Q: The target is a type II toxin-antitoxin system HicA family toxin: MSTSEFIEEVKKLGYKVRWSHKNVSKRKTKIQLFPSGKKQPIAWVFTNEMNSMRSLGVDNDLFELLVTYSLTPINQRGVT

The starting antibody Fv has heavy (HC) and light (LC) chains, each numbered sequentially: VH: EVQLVESGGGLVQPGGSLRLSCAASGFTVSDYEMHWVRQAPGKGLEWVAGIEISKGSTYYADSVKGRFTISADTSKNTAYLQMNSLRAEDTAVYYCARLSSEIPHVIAYWGQGTLVTVSS VL: DIQMTQSPSSLSASVGDRVTITCRASQDITYRLAWYQQKPGKAPKLLISWADILDSGVPSRFSGSGSGTDFTLTISSLQPEDFATYYCQQHYTNVRTFGQGTKVEIK

Predicted starting complex, target first:
Amino acid sequence: MSTSEFIEEVKKLGYKVRWSHKNVSKRKTKIQLFPSGKKQPIAWVFTNEMNSMRSLGVDNDLFELLVTYSLTPINQRGVT
Amino acid sequence: EVQLVESGGGLVQPGGSLRLSCAASGFTVSDYEMHWVRQAPGKGLEWVAGIEISKGSTYYADSVKGRFTISADTSKNTAYLQMNSLRAEDTAVYYCARLSSEIPHVIAYWGQGTLVTVSS
Amino acid sequence: DIQMTQSPSSLSASVGDRVTITCRASQDITYRLAWYQQKPGKAPKLLISWADILDSGVPSRFSGSGSGTDFTLTISSLQPEDFATYYCQQHYTNVRTFGQGTKVEIK
């Protein structure tokens, strides 16, 4: 699953997507996912790390997307 | 620091040829898509061409297909736009551009541009 | 190629006004639309990607919305530094296309 496919599928589920630019220290890029109308993220995933995701009681559809993306080799994510 | 510096613009007659260069620094050109975007005087932006250097894939706007060739020299960390059969309509400032390193498929870095004038 | 049509071509507005610029794609491009700002004599600057993701350092008065074929850039309270031309660009296909631009004049 490429990063573009991940963003598209998460937006289709109704989540807002934001990059954490202020705390992307030391070369880590973090994507935060927000339920519609909420100011706090329910999940995070790192675009440049394997097996690196966090979730706070997400439903199965979002959880499967997070797992699938986090298991995707970095060079297959199609960023840049 | 990402920097893109265009060069090779100038005055050329219709039917002539010109090669633009985009010298890149702060990154390796083979790691990113490189693009050319032009702007005729007083007009809007027009995407011209793109290259995925690692895959050898090239893409062109219909207005330049068959006349322009995008390429790169990885040993010089430089992208090129070869412009043949130039027309008055090709008169523009030509920008070199690169994708974001974080957000997929989005142009985020731009050079200062180089002016190409096609006039008889 | 995907045609991108912006509206209006130009507008004049006062400081503090809410400004809305629209962009229409000739086919469904999902969320793959970017907005750029260009000031005279300068290269374009990325404002928004993927329809509604604000680029780092861009003031929060800028926002984007839409999906499919219809997209909107909104400036909630126009400032003097927002005098510029704004372009939408689809990044759905490898062959990118820009809208024709919208010139925003203060006053």
């Amino acid at each position: 699953m490429s990063t573009s496919e991940f963003i598209e599928e998460v937006k289709k589920l109704g989540y807002k997507v934001r990059w954490s630019h202020k705390n992307v220290s030391k070369r880590k890029t973090k994507i935060q996912l927000f339920p519609s109308g909420k100011k706090q993220p329910i999940a995070w995933v790192f675009t440049n790390e394997m097996n690196s995701m966090r979730s706070l009681g997400v439903d199965n559809d979002l959880f499967e997307l997070l797992v699938t993306y986090s298991l995707t080799p970095i060079n297959q994510r199609g960023v840049t | 620091e990402v920097q893109l510096v265009e060069s090779g613009g100038g005055l050329v007659q219709p039917g002539g040829s010109l090669r633009l260069s985009c010298a890149a620094s702060g990154f390796t050109v083979s790691d990113y898509e490189m693009h050319w975007v032009r702007q005729a005087p007083g007009k809007g932006l027009e995407w011209v061409a793109g290259i995925e250097i690692s895959k050898g894939s090239t893409y062109y706007a219909d207005s330049v297909k068959g006349r322009f060739t995008i390429s790169a020299d990885t040993s010089k960390n430089t992208a090129y736009l070869q412009m043949n059969s130039l027309r008055a309509e090709d008169t523009a400032v030509y920008y070199c551009a690169r994708l974001s390193s974080e957000i997929p498929h989005v142009i985020a870095y731009w050079g200062q541009g180089t002016l190409v004038t096609v006039s008889s | 190629d995907i045609q991108m049509t912006q509206s209006p071509s130009s507008l004049s507005a006062s400081v503090g006004d809410r400004v809305t610029i629209t962009c229409r794609a000739s086919q469904d491009i999902t969320y793959r639309l970017a907005w750029y700002q260009q000031k005279p004599g300068k290269a374009p600057k990325l404002l928004i990607s993927w329809a509604d993701i604000l680029d780092s350092g861009v003031p929060s008065r800028f926002s984007g919305s839409g999906s499919g074929t219809d997209f909107t850039l909104t400036i909630s309270s126009l400032q003097p530094e927002d005098f510029a031309t704004y372009y939408c660009q689809q990044h759905y296909t490898n062959v990118r296309t820009f809208g024709q631009g919208t010139k925003v004049e203060i006053k």

A: Every structure and binding outcome here comes from computation, not from experiment.

Q: How would binding shift if the binder took on HC Glu33Leu/Glu102Ser?

A: It is predicted to strengthen. HC Glu102 hydrogen-bonds to and rests against target His21, whereas the smaller, neutral serine lies against target Trp19 and Thr29. HC position 33 makes no steady contact either way, though neither mutation can be credited alone. Both enter the parent sequence, the best design so far.

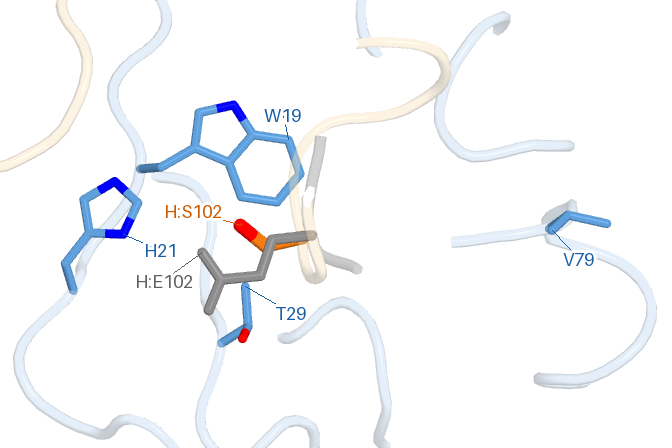
HC Glu102Ser, with the old side chain gray, the new one orange, and target Trp19, His21, Thr29 and Val79 blue. Each close-up shows one of several predicted models, with close polar atoms joined by dashes; the text goes by what most predictions agree on, which may be fewer bonds.

Q: Does adding HC Tyr32His/Ile103Pro raise binding?

A: In the model it does, and both are kept. HC Pro103 touches target Trp19 as isoleucine did, and may help by stiffening the loop. HC position 32 and HC Leu99 lose contact with target Thr80, while HC His105 gains a hydrogen bond to that residue's backbone. HC Ser102 leaves target Thr29.

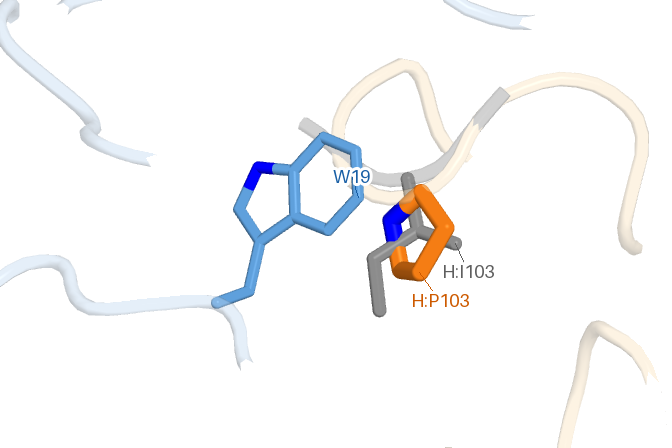
HC Ile103Pro beside target Trp19.

Q: Is binding preserved, improved or reduced following HC Ser102Tyr/LC Tyr31Arg?

A: Greatly reduced, by prediction, so the parent sequence stays. In it, HC Ser102 touches target Trp19 and LC Tyr31 lies against target Lys11. The variant has no reliable placement. Arginine might repel that lysine, but this step cannot separate the mutations.

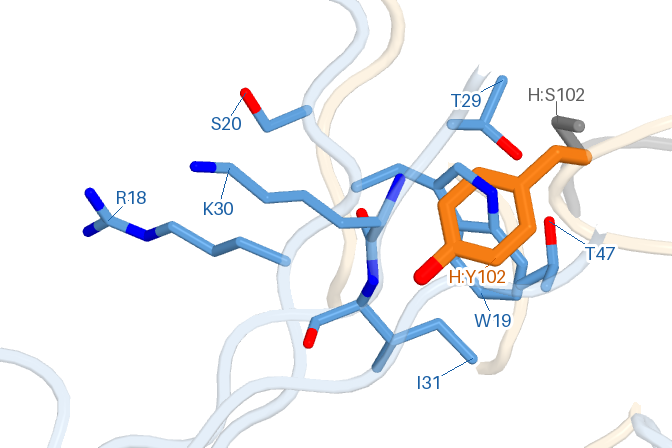
HC Ser102Tyr overlaid on the parent pose, near target Trp19, Thr29 and Thr47.

Q: How would binding shift with HC Ser102Tyr/LC Arg32Gln?

A: It is expected to weaken, and neither is kept. HC Tyr102 retains target Trp19, reaches Thr29 and Thr47, and hydrogen-bonds to Asn48. However, the LC Arg32 salt bridge to target Glu8 becomes a hydrogen bond, and HC His105 loses its bonds to target Ser4 and Thr80. Those losses may outweigh the added packing.

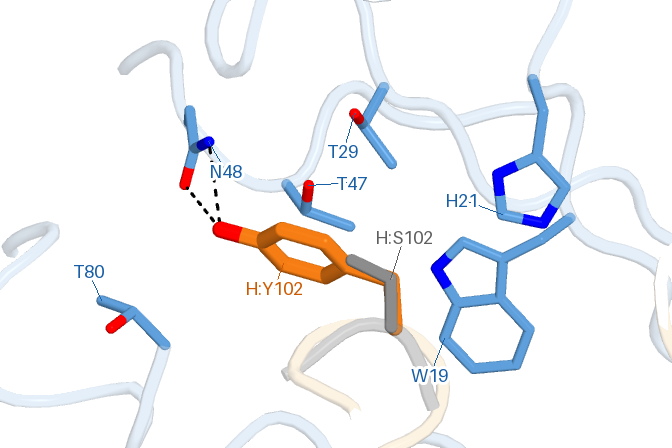
HC Ser102Tyr among target Trp19, Thr29, Thr47 and Asn48.

Q: Say whether HC Glu52Gln/LC Arg32Lys raises binding.

A: It doesn't; it lowers predicted binding, so the parent sequence stands. LC Lys32 keeps the salt bridge to target Glu8, and HC Gln52 only grazes target Val79. HC Pro104 gains contact with target Ser4 as HC His105 loses its hydrogen bond there. Arginine's broad, flat end may suit this site in a way that charge alone does not.

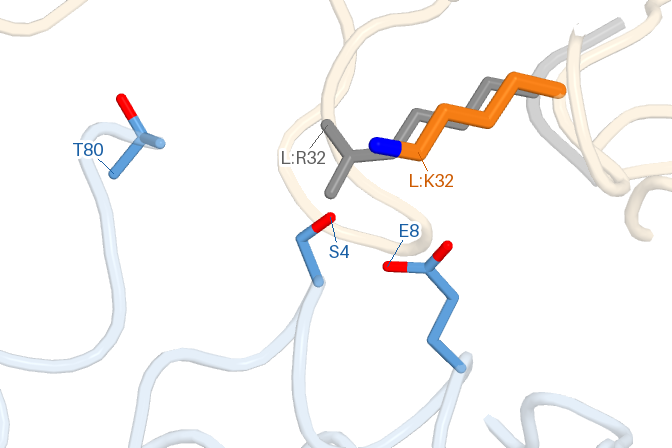
LC Arg32Lys with target Ser4, Glu8 and Thr80.

Q: Is binding preserved, improved or reduced after LC Arg32Lys/Ile53Lys?

A: Sharply reduced in the model, and the pair is dropped. In the parent sequence, LC Arg32 pairs with target Glu8 and LC Ile53 touches target Val17. No dependable complex emerges for the variant, but LC Lys53 would plausibly be repelled by target Lys11 and Arg18.

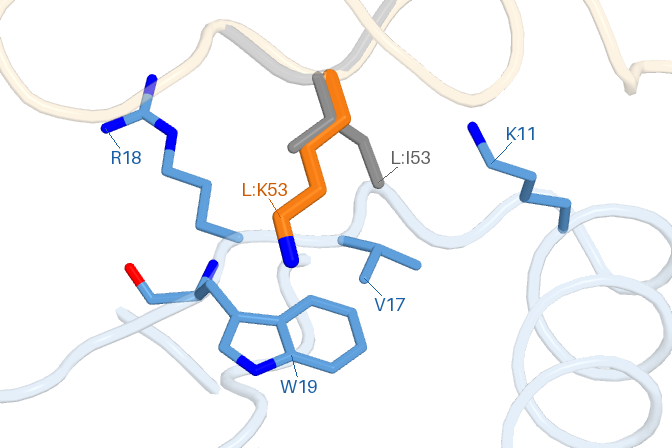
LC Ile53Lys superimposed on the parent pose, with target Lys11, Val17, Arg18 and Trp19.

Q: What would HC Ser102Arg/LC Asp52Gly do to binding?

A: It is predicted to weaken greatly, so neither is adopted. Glycine removes the carboxylate that pairs with target Lys11, and arginine puts a long, positive side chain where serine meets target Trp19. Either could be costly, and the variant's position is too uncertain to say which.

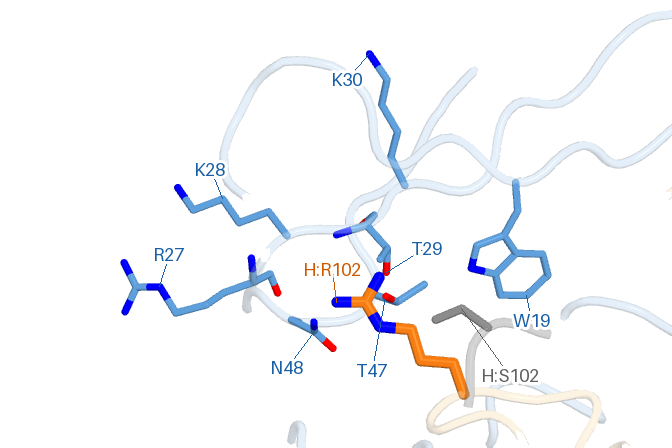
HC Ser102Arg placed on the parent pose, near target Trp19, Arg27, Lys28 and Lys30.

Q: Does HC Ser102Thr/LC Asp52Arg raise binding?

A: No, computed binding falls steeply, and the parent sequence is unchanged. Threonine adds just a methyl group near target Trp19, while arginine reverses the charge facing target Lys11. Repulsion in place of a salt bridge seems the likelier cause, though there is no trustworthy structure to confirm it.

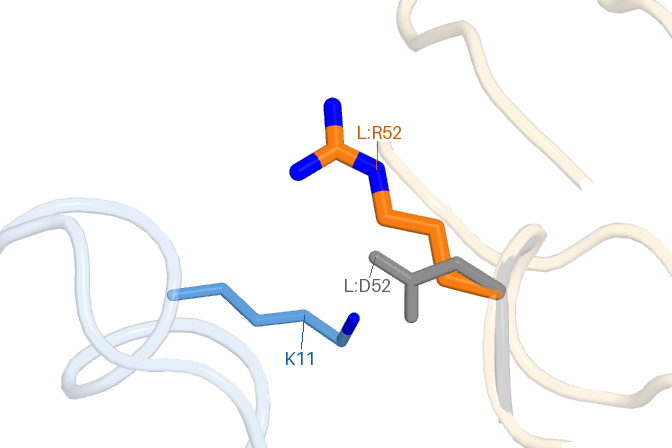
LC Asp52Arg overlaid on the parent pose beside target Lys11.

Q: Is binding preserved, improved or reduced with LC Tyr31Ile/Asp52Glu?

A: Heavily reduced, the prediction says, and both are discarded. The original residues both engage target Lys11, tyrosine by packing and aspartate by a salt bridge. The variant keeps the charge yet finds no clear binding position, suggesting that the ring, the shorter acid or both matter.

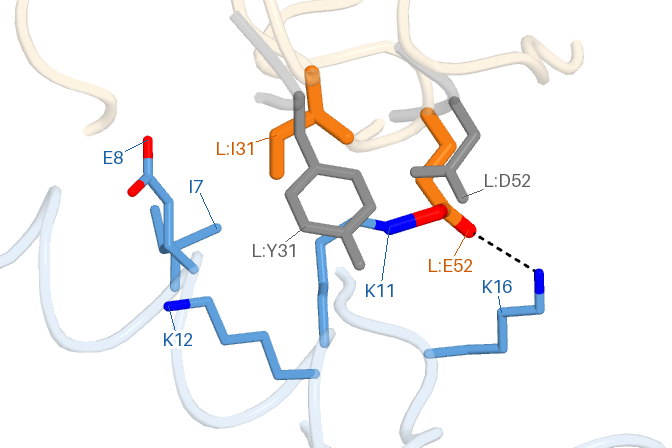
LC Tyr31Ile/Asp52Glu with target Glu8, Lys11, Lys12 and Lys16.

Q: How would binding respond to HC Ser102Gly/LC Tyr31Val?

A: It is expected to weaken severely, so the parent sequence remains. The model cannot place this variant with any certainty. Glycine removes the side chain touching target Trp19 and may loosen the loop, while valine offers target Lys11 much less surface than tyrosine does.

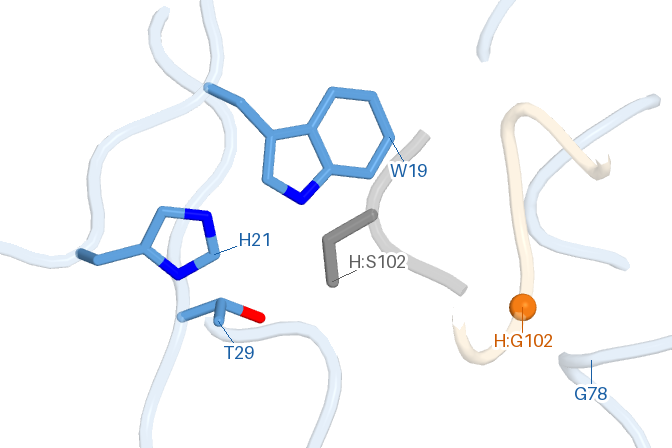
HC Ser102Gly set on the parent pose, with target Trp19, His21 and Thr29.

Q: Say whether LC Tyr31Phe alone raises binding.

A: It doesn't; predicted binding is about flat, and tyrosine stays. Phenylalanine lies against target Lys11 too, so the hydroxyl appears dispensable. Nearby, packing against target Glu8 passes from LC Trp50 to LC Thr30.

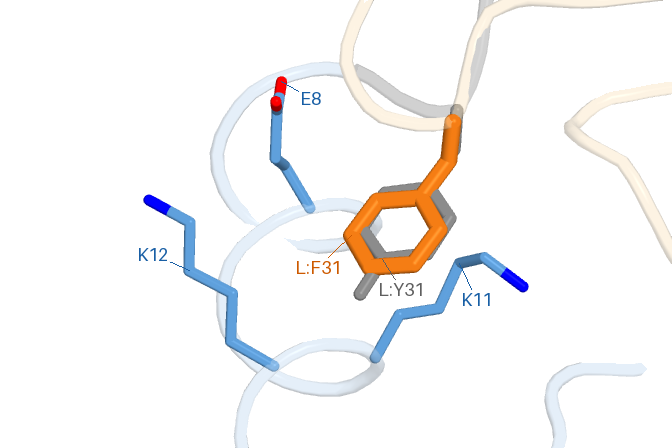
LC Tyr31Phe beside target Glu8, Lys11 and Lys12.

Q: Is binding preserved, improved or reduced following LC Trp50Asp/Ile53Trp?

A: Much reduced in the prediction, and neither carries forward. LC Trp50 covers Ser4, Ile7 and Glu8 on the target helix, and its backbone hydrogen-bonds to target Lys11. Aspartate cannot supply that broad surface, and tryptophan may crowd the spot where LC Ile53 meets target Val17. Without a credible complex, both remain inferences.

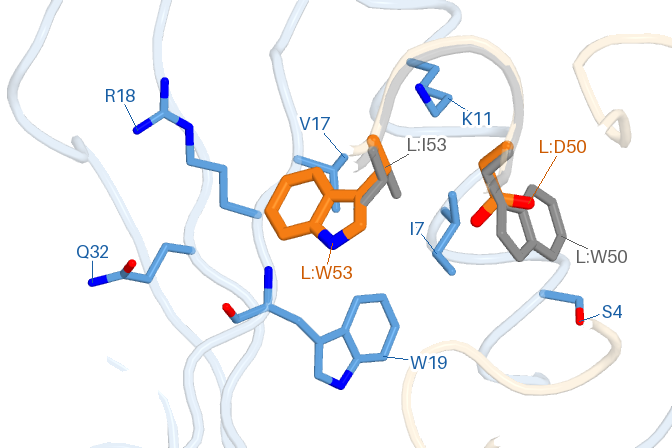
LC Trp50Asp/Ile53Trp overlaid on the parent pose, with target Ser4, Ile7, Lys11 and Val17.

Q: How would binding shift if the binder took on HC Pro104Met?

A: It is predicted to weaken, so proline stays. HC Pro104 nestles among target Thr3, Ile7 and Trp19. Methionine keeps only the tryptophan contact, and the binder shifts on the target. The compact ring probably fits this junction of helix and strand better than a long, flexible chain.

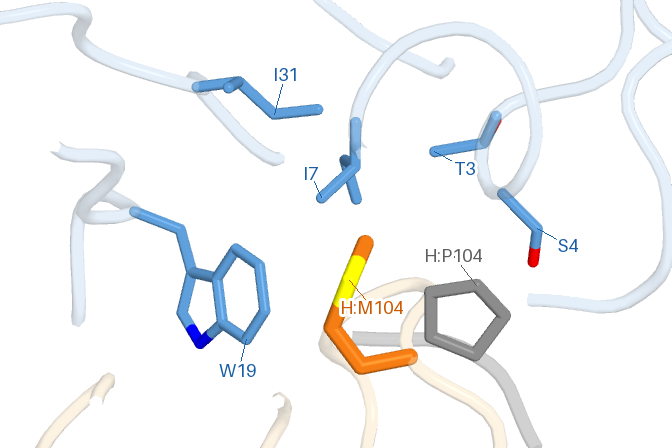
HC Pro104Met among target Thr3, Ser4, Ile7 and Trp19.

Q: Does HC Glu52Gln/LC Ile53Asp raise binding?

A: By prediction it does, and both join the parent sequence. LC position 53 trades nonpolar contact with target Val17 for a salt bridge to target Lys22. HC Ser100 and Ser102 gain hydrogen bonds to target Asn23, while LC Trp50 leaves target Glu8. HC Gln52 merely brushes target Val79, so the aspartate, suited to this basic patch, is the likelier contributor, though no step isolates it.

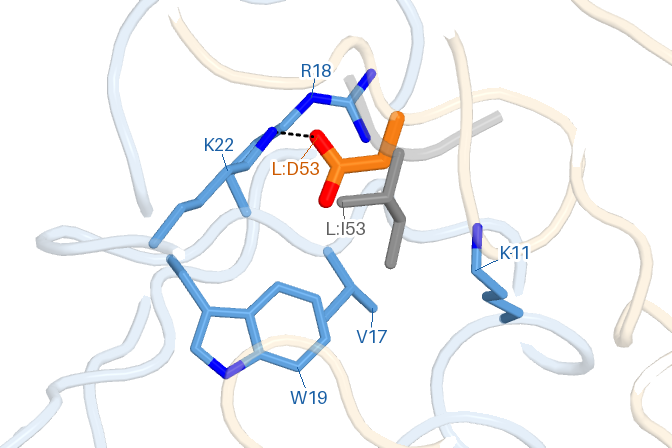
LC Ile53Asp with target Val17, Arg18 and Lys22.

Q: Is binding preserved, improved or reduced after HC His105Asp?

A: Improved, in the model, and the mutation is kept. Both residues hydrogen-bond to target Ser4. A carboxylate may be the better acceptor, and negative charge is generally favorable near the start of a helix. Elsewhere, LC Tyr31 gains contact with target Lys12, and LC Thr30 loses its hydrogen bond to target Glu8.

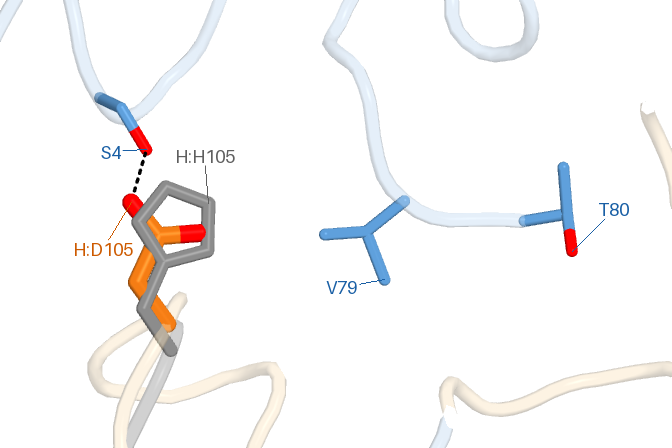
HC His105Asp with target Ser4, Val79 and Thr80.

Q: How would binding change with HC Ser57Ala/LC Tyr31Phe?

A: It is expected to stay about the same, so the parent sequence holds. HC position 57 has no steady target contact as either residue. LC Phe31 still lies against target Lys11 and Lys12 but lacks tyrosine's hydrogen bond to the Lys11 backbone. LC Asp53 loses a salt bridge it has in the parent sequence with target Arg18, and LC Trp50 regains target Glu8, perhaps offsetting the losses.

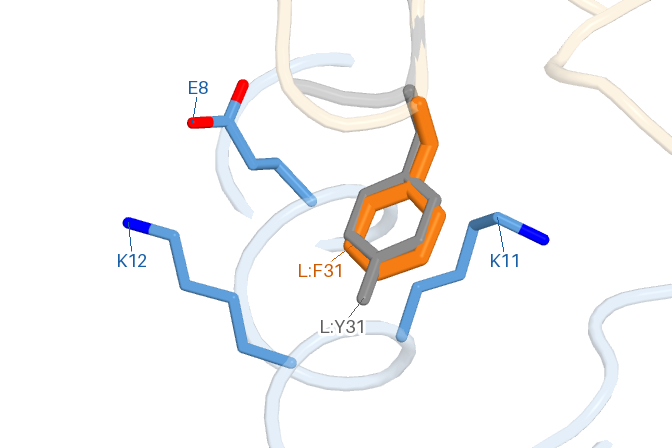
LC Tyr31Phe near target Glu8, Lys11 and Lys12.

Q: Say whether LC Asp53Lys/Asp55Tyr raises binding.

A: It doesn't; modelled binding drops sharply, and both are left out. LC Asp53 pairs with target Arg18 and Lys22, and LC Asp55 hydrogen-bonds to target Asn23. The variant's arrangement is unresolved, but lysine would probably face like charges, and tyrosine may be too bulky beside the target loop.

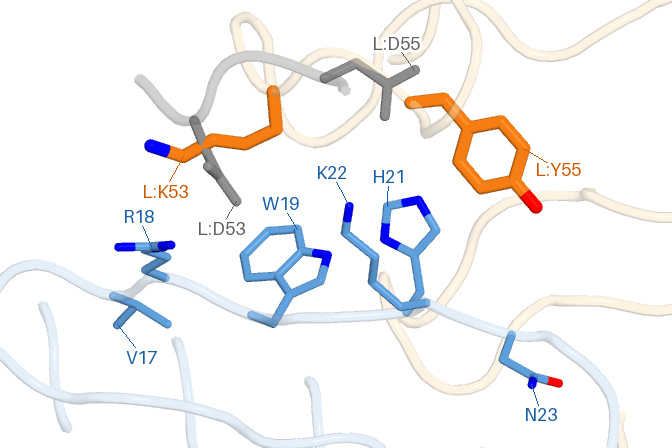
LC Asp53Lys/Asp55Tyr with target Arg18, Lys22 and Asn23.

Q: Is binding preserved, improved or reduced following HC Pro103Ile/LC Thr30Pro?

A: Greatly reduced, by prediction, so the parent sequence is retained. HC Ile103 keeps target Trp19 but loses Lys22, while LC Pro30 still touches target Glu8. The binder shifts, and HC Ser100, Ser102 and Ala108 lose interactions with target Asn23. New contacts, including a salt bridge from LC Asp53 to target Lys11, apparently do not compensate. Removing one proline or adding the other could each reshape a loop.

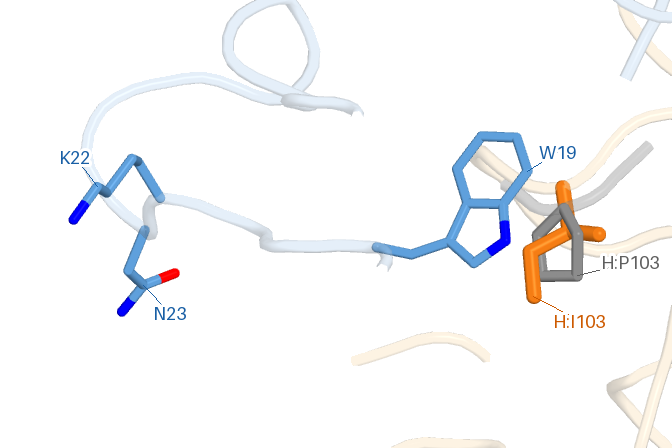
HC Pro103Ile with target Trp19, Lys22 and Asn23.

Q: Which design is best overall?

A: The one carrying HC Tyr32His/Glu33Leu/Glu52Gln/Glu102Ser/Ile103Pro/His105Asp and LC Ile53Asp. It is predicted to bind far better than the start, with a confidently modelled interface.

Its sequence is: VH: EVQLVESGGGLVQPGGSLRLSCAASGFTVSDHLMHWVRQAPGKGLEWVAGIQISKGSTYYADSVKGRFTISADTSKNTAYLQMNSLRAEDTAVYYCARLSSSPPDVIAYWGQGTLVTVSS VL: DIQMTQSPSSLSASVGDRVTITCRASQDITYRLAWYQQKPGKAPKLLISWADDLDSGVPSRFSGSGSGTDFTLTISSLQPEDFATYYCQQHYTNVRTFGQGTKVEIK

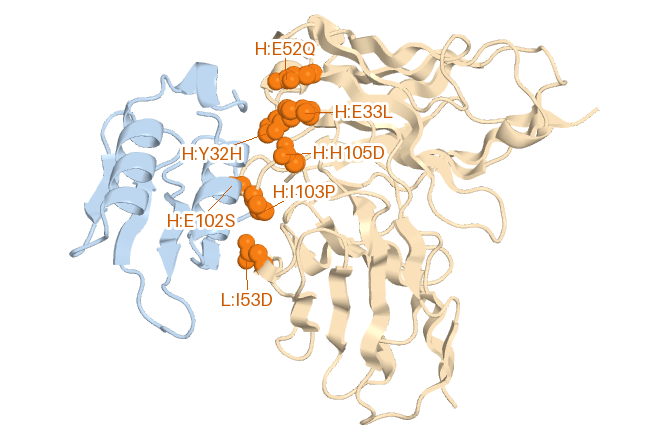
The whole final complex, with the target pale blue, the binder pale orange, and side chains that differ from the start as orange spheres.

Q: What does this target want from a binder?

A: The predictions favor matching its charges. LC Asp52 and Asp53 face the basic patch of target Lys11, Lys16, Arg18 and Lys22, while LC Arg32 pairs with target Glu8. Along the target helix, they favor LC Trp50 over Ser4 and Ile7, tyrosine or phenylalanine at LC position 31 against Lys11 and Lys12, and HC Asp105 bonded to Ser4.

Around target Trp19, they favor the compact run of HC Ser102, Pro103 and Pro104. The target loop around Asn23 takes hydrogen bonds from HC Ser100, Ser102 and Tyr109, and from LC Asp55.

They disfavor methionine at HC position 104. The other cautions come from paired mutations and are less certain: avoid positive charge at LC positions 52 and 53, nonaromatic residues at LC position 31, and replacing LC Arg32, Trp50 or Asp52, or HC Ser102 or Pro103. Keeping a residue's charge while changing its shape may not be enough.